# A nanobody against a DNA-binding protein from Actinomycetota

Target, a DNA-binding protein from Actinomycetota (possibly a single domain of it): MTSPRDRAGGGDLPSGIGRPATRALEQAGITTLAAVSRHSAKELLALHGLGPKAIRVLTESLGERGLGFRVEDFQGTTP

Starting binder, a 121-residue nanobody: EVQLVESGGGLVQPGGSLRLSCAASGFTFFLLMAGWFRQAPGQEREFVAAISVNGVNTDYSDSAEGRFTISRDNAKNTVYLQMNSLKPEDTGVYFCARNFLQDTGEILIVWGQGTQVTVSS

Computed backbone of the complex, before any changes:
Amino acid sequence: MTSPRDRAGGGDLPSGIGRPATRALEQAGITTLAAVSRHSAKELLALHGLGPKAIRVLTESLGERGLGFRVEDFQGTTP
Amino acid sequence: EVQLVESGGGLVQPGGSLRLSCAASGFTFFLLMAGWFRQAPGQEREFVAAISVNGVNTDYSDSAEGRFTISRDNAKNTVYLQMNSLKPEDTGVYFCARNFLQDTGEILIVWGQGTQVTVSS
Repeated sequence: MTSPRDRAGGGDLPSGIGRPATRALEQAGITTLAAVSRHSAKELLALHGLGPKAIRVLTESLGERGLGFRVEDFQGTTP
Repeated sequence: EVQLVESGGGLVQPGGSLRLSCAASGFTFFLLMAGWFRQAPGQEREFVAAISVNGVNTDYSDSAEGRFTISRDNAKNTVYLQMNSLKPEDTGVYFCARNFLQDTGEILIVWGQGTQVTVSS
């Protein structure tokens, strides 16, 4: 049985991020590159098991799909 | 160590345009995103625009939306801010910033020295 939702694309986390990062993303409910793109790199780095190598691989894979991490305001200026 | 250098500021009449550039030099880490901020005298530095490393996602302040466009040129390691329909309230020093991901997992924010934009009759 094939669901249109299962075939819509995005269920496609790159293997190069490693098992700890894959598990961290899946436990957070983030199972597709489209879902990854709705988060900032800073938010994802806060997940246990997701480190700088995973972020670099995700950046590359997102770019291949015309996607990118969510941008956010920089930390404010000095007070 | 990385250094950011802004250029392209100047004096322009209301309704005019300027294009700001931000070039990076020196040792750099993995770029996550870049942005522009501005500061008028006696005011706090305020967000203007941001762009992701691959250029796909952008964000703008309410005052910049529809008038300013952030972009980047990967080959030149340069980020731009195209400013159209400039108003006197856009006057200030414009700073570029970049977020880098260090090998430690920490995020480093680097600021440029700023370029003056003055919009007056």

The site has a helical part, including target residues A41, K42, L45, P52, I55, R56 and T59, and a long loop running onward from G66 through F74. At the start, the binder's CDR2 lies along the beginning of that loop, while CDR1 and CDR3 reach both the loop and the helices. Each chain is numbered sequentially, with no antibody numbering scheme.

All structures and effects described here are computed predictions, plausible but not verified by measurement. Each design makes one mutation in the template, meaning the best binder so far.

## The target loop from G68 to T77

Q: What is the predicted binding consequence of I109L?

A: None. Binder I109, in CDR3, only grazes target F74, and leucine rests against target T77 instead. Exchanging two hydrophobic side chains of equal size seems to shift a minor contact without adding much. The starting binder remains the template.

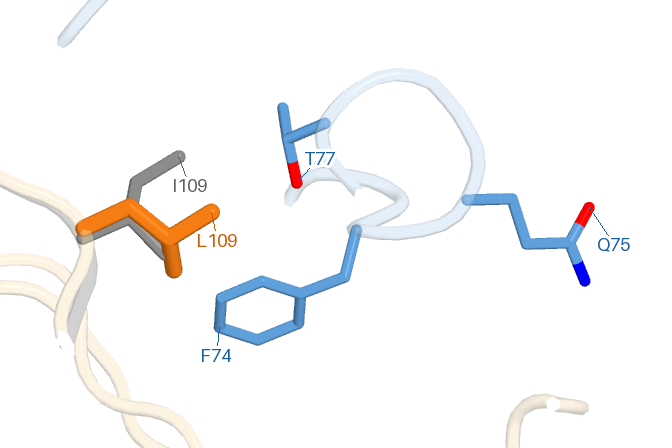
Binder mutation I109L, with the old side chain in gray, the new one in orange, and target F74, Q75 and T77 in blue. Only one of the repeated predictions is pictured each time, with dashes for its possible hydrogen bonds; the text goes by what most predictions agree on, which may be fewer bonds.

Q: Is the S52D design expected to hold on to the target more tightly?

A: Seemingly yes, and by a wide margin. Binder S52, in CDR2, scarcely reaches target F69 and V71. Aspartate sits against target G68, and nearby binder N54 gains a hydrogen bond to the backbone of target T59. The slightly larger polar side chain may seat CDR2 better against the target's main chain. S52D joins the template.

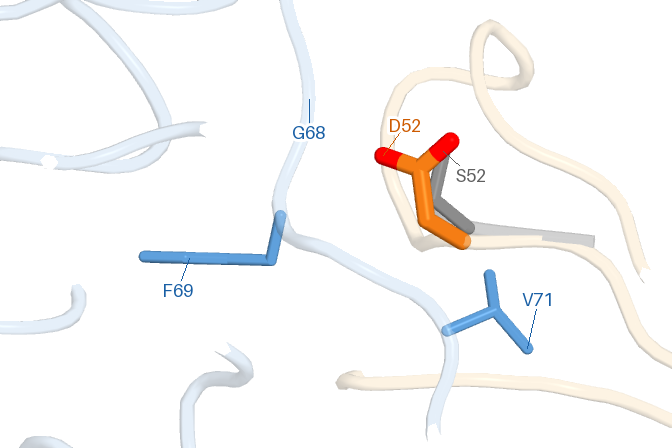
Binder mutation S52D beside target G68, F69 and V71.

Q: Which word fits the predicted binding of the A97E design: stronger or weaker?

A: Weaker, by a lot. Binder A97, at the base of CDR3, lightly touches target F74. With glutamate there is no reliable model of the complex, so its contacts are unknown. A long, charged side chain is probably hard to accommodate beside the aromatic ring. The template keeps alanine.

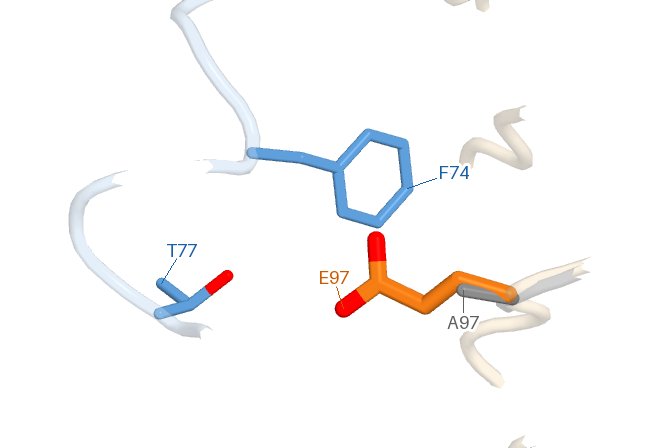
Binder mutation A97E, laid onto the template's pose, with target F74 and T77.

Q: Is modelled binding to the target worse or better with G35D?

A: Much worse. Binder G35, in CDR1, also just brushes target F74, and the aspartate design cannot be placed on the target with confidence. Glycine has no side chain, so aspartate likely brings both crowding and an unpaired charge near the ring. Glycine stays.

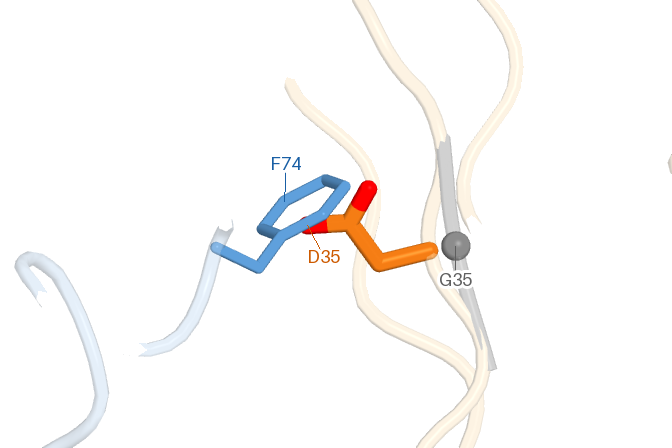
Binder mutation G35D, superimposed on the template's pose, with target F74.

## The helical face and the adjoining loop

Q: Does L101Y make the predicted binder–target association less stable?

A: Yes, far less stable. Binder L101, in CDR3, nestles against a hydrophobic patch formed by target L45, P52 and I55. The tyrosine design yields no dependable bound arrangement. A rigid ring tipped with a hydroxyl presumably fits this patch less well than a compact aliphatic side chain, and the mutation is dropped.

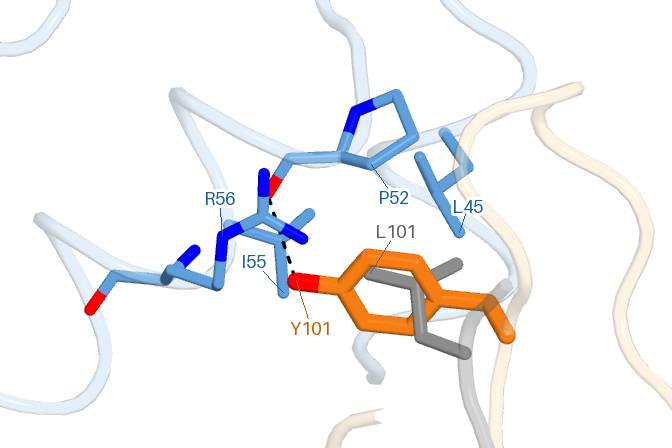
Binder mutation L101Y with target L45, P52, I55 and R56.

Q: What verdict describes the computed effect of M33Y on binding?

A: None. Binder M33, in CDR1, lies against target V71 and F74. Tyrosine keeps both contacts, reaches target A41, F69 and R70, and hydrogen-bonds to the backbones of A41 and R70. Target F69 also gains a backbone hydrogen bond from binder D52 and a contact with binder V53. These additions do not explain the flat result, and they show that a busier interface need not be a better one. The template is unchanged.

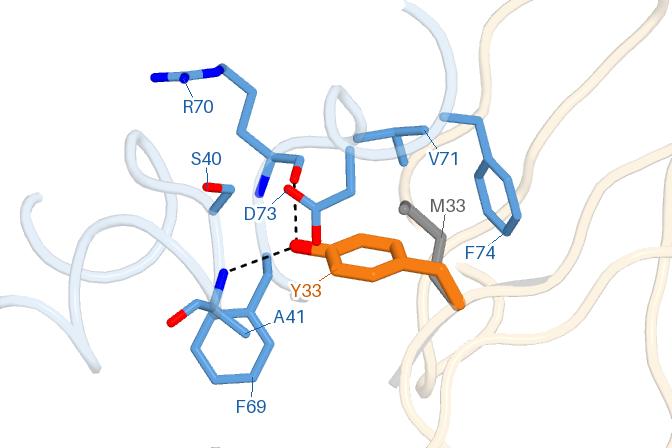
Binder mutation M33Y among target A41, F69, R70, V71 and F74.

Q: Does the L101W design grip the target more tightly in the model?

A: Seemingly not; its predicted grip loosens sharply. Tryptophan still meets target L45 and P52 but loses leucine's contact with I55, and the salt bridge from binder D103 to target R56 disappears. Gains elsewhere, between binder D52 and V53 and target F69, and between binder I109 and target F74, do not compensate. Together with L101Y, this suggests that large aromatic rings fit the patch poorly. Leucine stays.

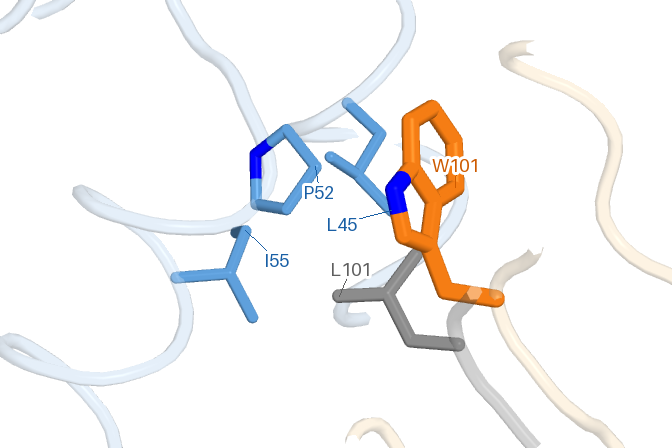
Binder mutation L101W facing target L45, P52 and I55.

Q: Is the I107D design's expected binding stronger or weaker?

A: Neither; about equal. Binder I107, in CDR3, leans on target K42 and L45. Aspartate gives up that packing for a salt bridge with K42, while binder I109 picks up a contact with target F74. Lysine offers both a hydrocarbon stem and a charged tip, so one kind of interaction plausibly substitutes for the other. The template retains isoleucine.

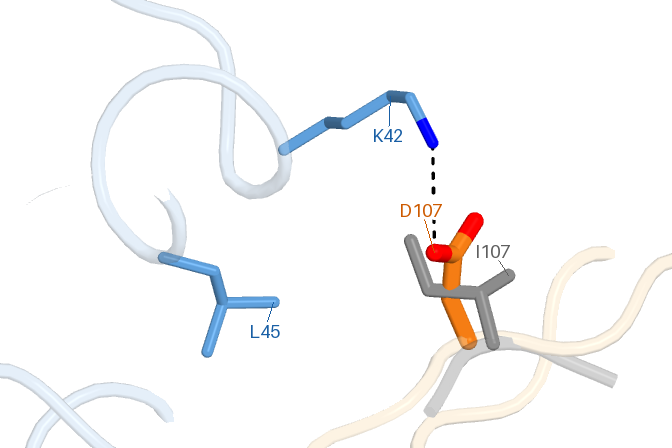
Binder mutation I107D next to target K42 and L45.

## Around target F74 and T59

Q: Is predicted binding worse or better with I109E?

A: Neither; essentially unchanged. In the current template, binder I109 touches target T77. Glutamate instead lies against target F74 and Q75 and hydrogen-bonds to the backbones of Q75 and G76. Binder N57 also gains packing against target F69, as does binder W111 against target G76. Since leucine and glutamate both make little difference, this stretch of target loop may adapt to different partners. The mutation is not carried forward.

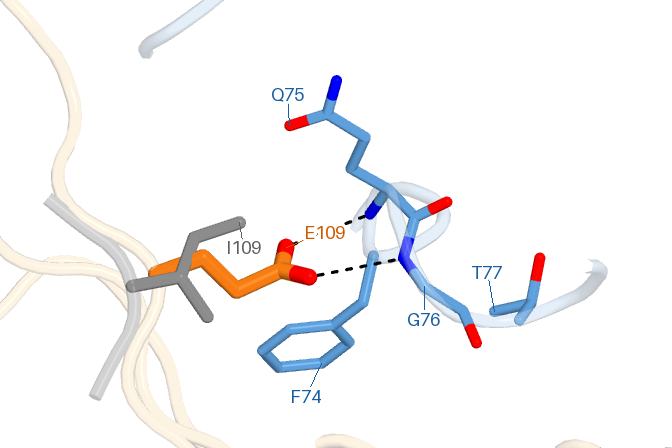
Binder mutation I109E along target F74, Q75, G76 and T77.

Q: Does N99W make the modelled association less stable?

A: Yes, it becomes much less stable. Binder N99, in CDR3, rests on target F74, and with tryptophan no trustworthy complex emerges. Aromatic rings can stack favorably, but only if there is room, and the space around F74 appears too tight for an indole. The template stays as it is.

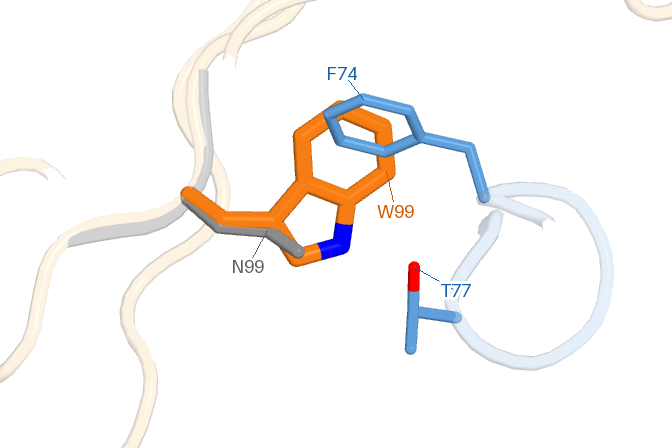
Binder mutation N99W, overlaid on the template's pose, with target F74 and T77.

Q: What change in binding is predicted for F30W?

A: None. Binder F30, in CDR1, covers target R56 and T59. Tryptophan keeps R56 and trades T59 for target P52. Meanwhile, binder D52 gains a hydrogen bond to the backbone of target F69, and binder L32 loses touch with target A41. Either ring seems able to lie on this helical surface, with gains and losses roughly cancelling. Phenylalanine remains.

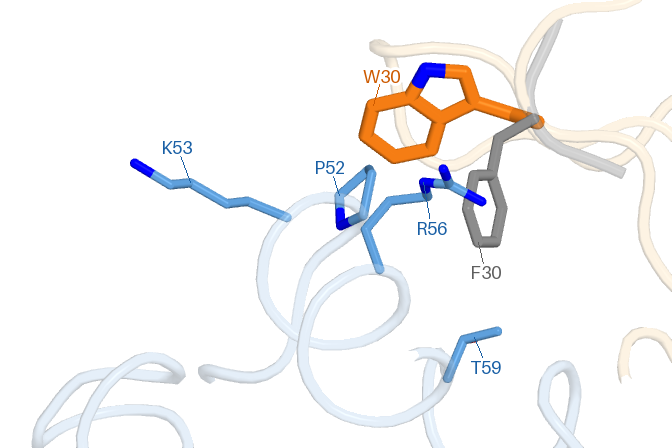
Binder mutation F30W near target P52, K53, R56 and T59.

Q: Is the A50W design predicted to hold the target more tightly?

A: Seemingly not; its modelled hold weakens greatly. Binder A50, in CDR2, sets its methyl group against target F74. The tryptophan design has no credible bound structure to inspect. Where alanine already reaches the target, a much larger side chain probably takes up space that the loop needs. The template keeps alanine.

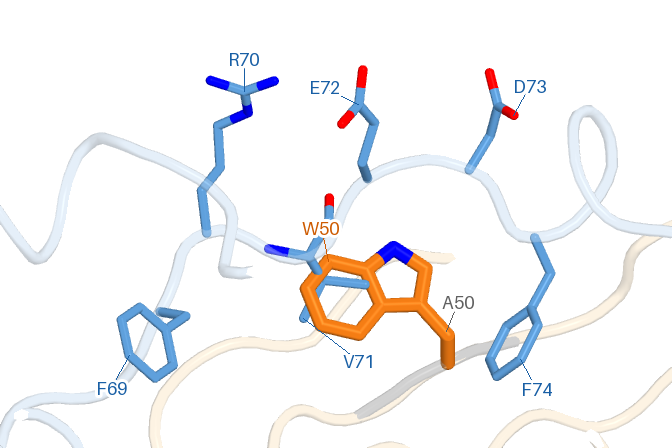
Binder mutation A50W, laid onto the template's pose, with target F69 through F74.

Q: Which describes the computed binding of the V53L design: stronger or weaker?

A: Weaker. Binder V53, in CDR2, makes only glancing contact with target T59, whereas leucine presses against it more fully. That contact alone does not account for the decline, though the longer side chain might interfere with how CDR2 settles. Valine is retained.

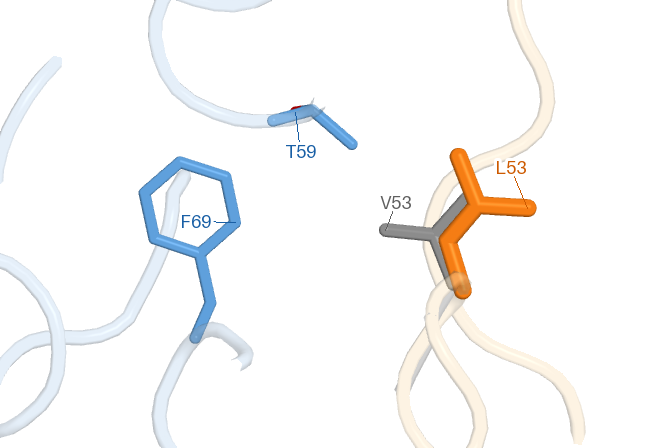
Binder mutation V53L beside target T59 and F69.

Q: Is binding expected to be worse or better with N99Q?

A: Better. Glutamine preserves asparagine's contact with target F74 and adds a hydrogen bond to target E72. Binder D52 also bonds to the backbone of target F69, and binder V53 settles against that residue. One extra methylene apparently lets the amide reach a partner without the bulk that tryptophan brings. N99Q joins S52D in the template.

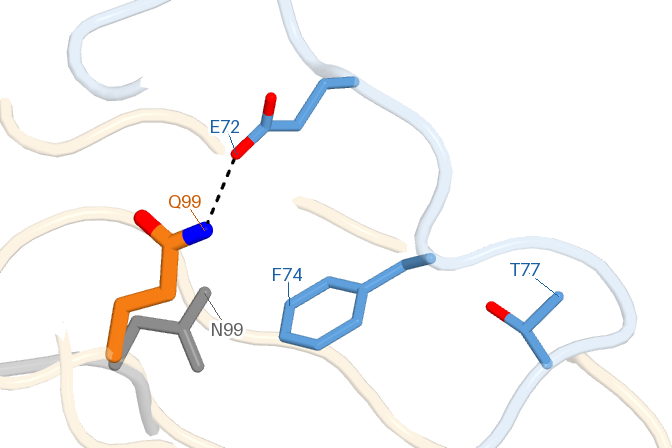
Binder mutation N99Q with target E72, F74 and T77.

Q: Does A34S make the computed binder–target association less stable?

A: No, predicted stability is about the same. Alanine and serine at this CDR1 position both only skim target F74. The hydrogen bond from binder D52 to target F69 drops out, along with binder V53's contacts with target T59 and F69. Because the outcome hardly moves, these particular contacts may contribute little by themselves. The template keeps A34.

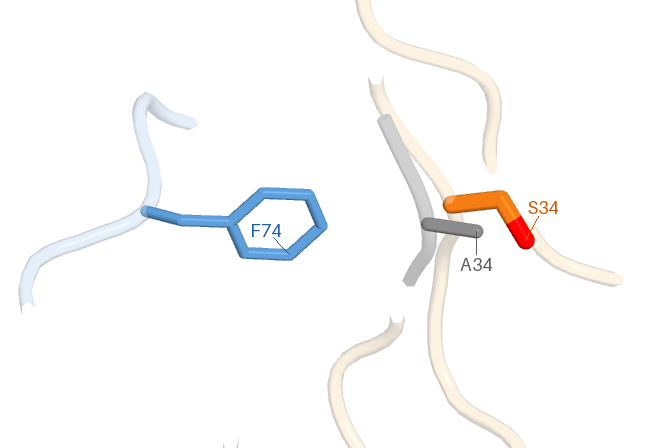
Binder mutation A34S near target F74.

## The target backbone facing CDR1 and CDR2

Q: What verdict sums up the predicted binding consequence of D52L?

A: Decline, and a steep one. In this template, binder D52 touches target G68 and hydrogen-bonds to the backbone of target F69. Leucine contacts target G68 and V71, but its side chain cannot form that bond. Binder M33 also loses target E72, and binder V53 loses target T59 and F69. Since A34S sheds the same hydrogen bond harmlessly, the likelier cause is broader: a bulkier, nonpolar group sits poorly against this polar backbone. Aspartate stays.

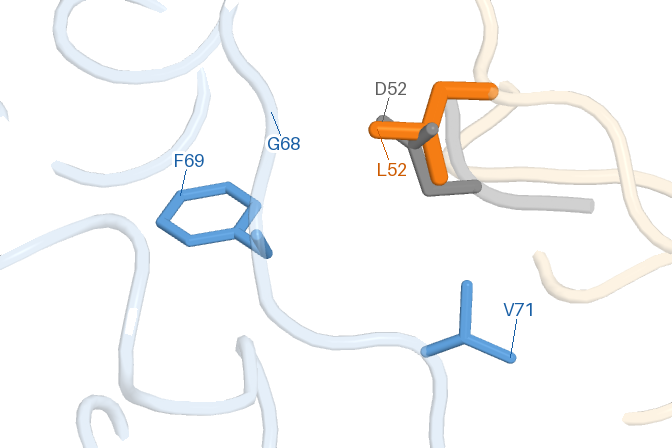
Binder mutation D52L alongside target G68, F69 and V71.

Q: Does the M33E design hold on to the target more tightly, as modelled?

A: Seemingly yes. In the template, binder M33 lies against target V71, E72 and F74. Glutamate keeps the V71 contact and hydrogen-bonds to the backbone of E72. Binder F47, in the framework, gains a contact with target D73, as does binder I109 with target T77. An acid near acidic target residues may look unpromising, but a carboxylate can accept a hydrogen bond from the main chain, which may help position the loop. M33E enters the template.

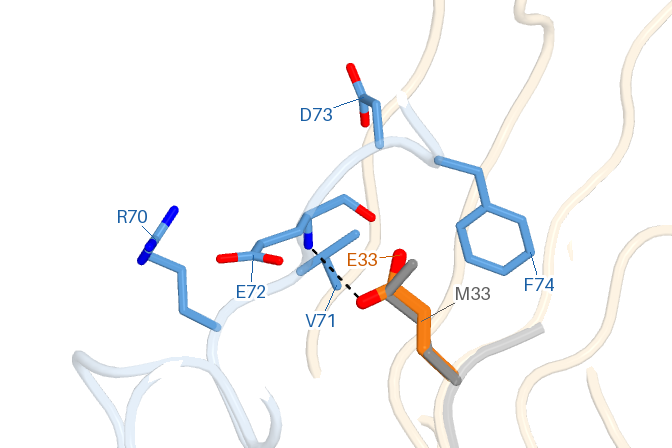
Binder mutation M33E with target R70, V71, E72, D73 and F74.

Q: Is predicted binding stronger or weaker for the E33K design?

A: Far weaker. Like glutamate, lysine touches target V71 and bonds to the backbone of target E72. It adds a salt bridge with E72, a backbone hydrogen bond to target D73 and contact with target F74, and binder D59 no longer sits near the like charge of D73. The evident loss is binder Q99's packing on F74. Lysine may disturb the fit around that ring, but the mostly favorable-looking contacts do not explain so large a drop. The template keeps glutamate.

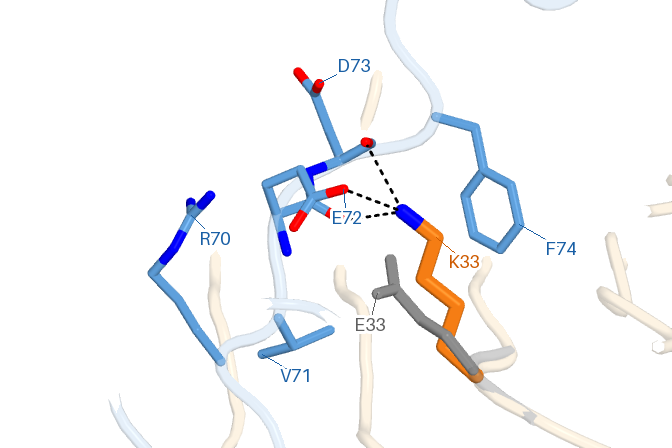
Binder mutation E33K beside target R70 through F74.

Q: Is computed binding to the target worse or better with N54F?

A: Worse. Binder N54, in CDR2, hydrogen-bonds to the backbones of target T59 and L67, bridging helix and loop. Phenylalanine replaces those bonds with packing against target T59 and G63. Binder D52 also loses target G68, and binder V53 loses target T59 and F69. The amide seems to anchor this part of CDR2 in a way the ring cannot, so asparagine stays.

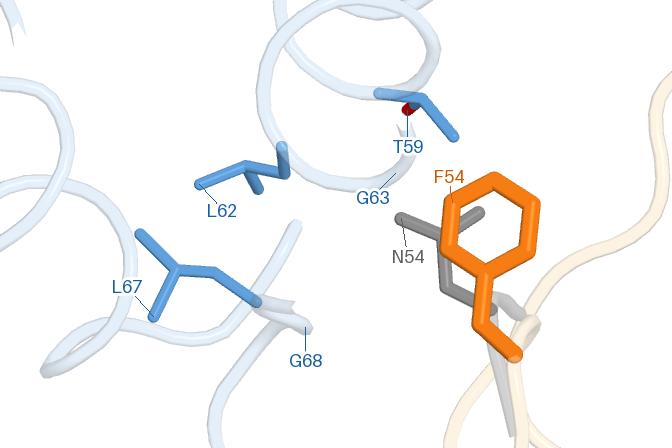
Binder mutation N54F among target T59, L62, G63, L67 and G68.

## The whole interface

The best design carries M33E, S52D and N99Q, and it is predicted to bind far better than the starting nanobody.

Its sequence: EVQLVESGGGLVQPGGSLRLSCAASGFTFFLLEAGWFRQAPGQEREFVAAIDVNGVNTDYSDSAEGRFTISRDNAKNTVYLQMNSLKPEDTGVYFCARQFLQDTGEILIVWGQGTQVTVSS

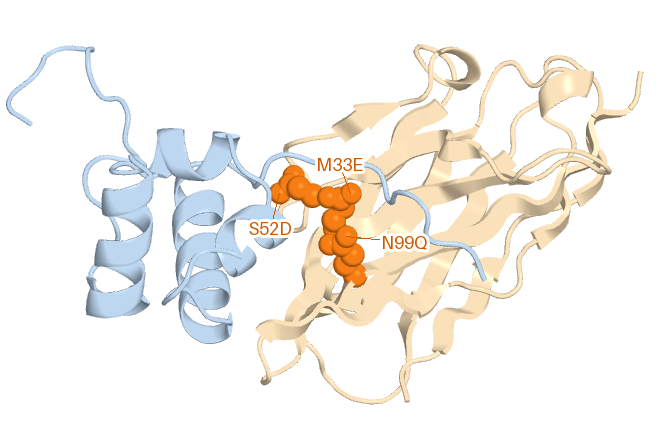
The final complex, with the target in pale blue, the binder in pale orange, and the side chains that differ from the start as orange spheres.

Along the target loop, the predictions favor polar side chains that can engage the backbone. On the binder, that means aspartate at 52 beside target G68 and F69, asparagine at 54 between target T59 and L67, and glutamate at 33 by target E72. Binder N57 bonds to the same stretch of backbone, though no mutation tests it.

Around target F74, the predictions favor small binder residues at 35, 50 and 97, with glutamine at 99. On the helices, they favor leucine at binder 101 against target L45, P52 and I55, next to the salt bridge from binder D103 to target R56. Binder positions 30, 107 and 109 tolerate the alternatives tried but gain nothing from them.

The changes to avoid, because each weakens predicted binding, are acids at binder 35 or 97, tryptophan at 50 or 99, large aromatics at 101, lysine at 33, leucine at 52 or 53, and phenylalanine at 54.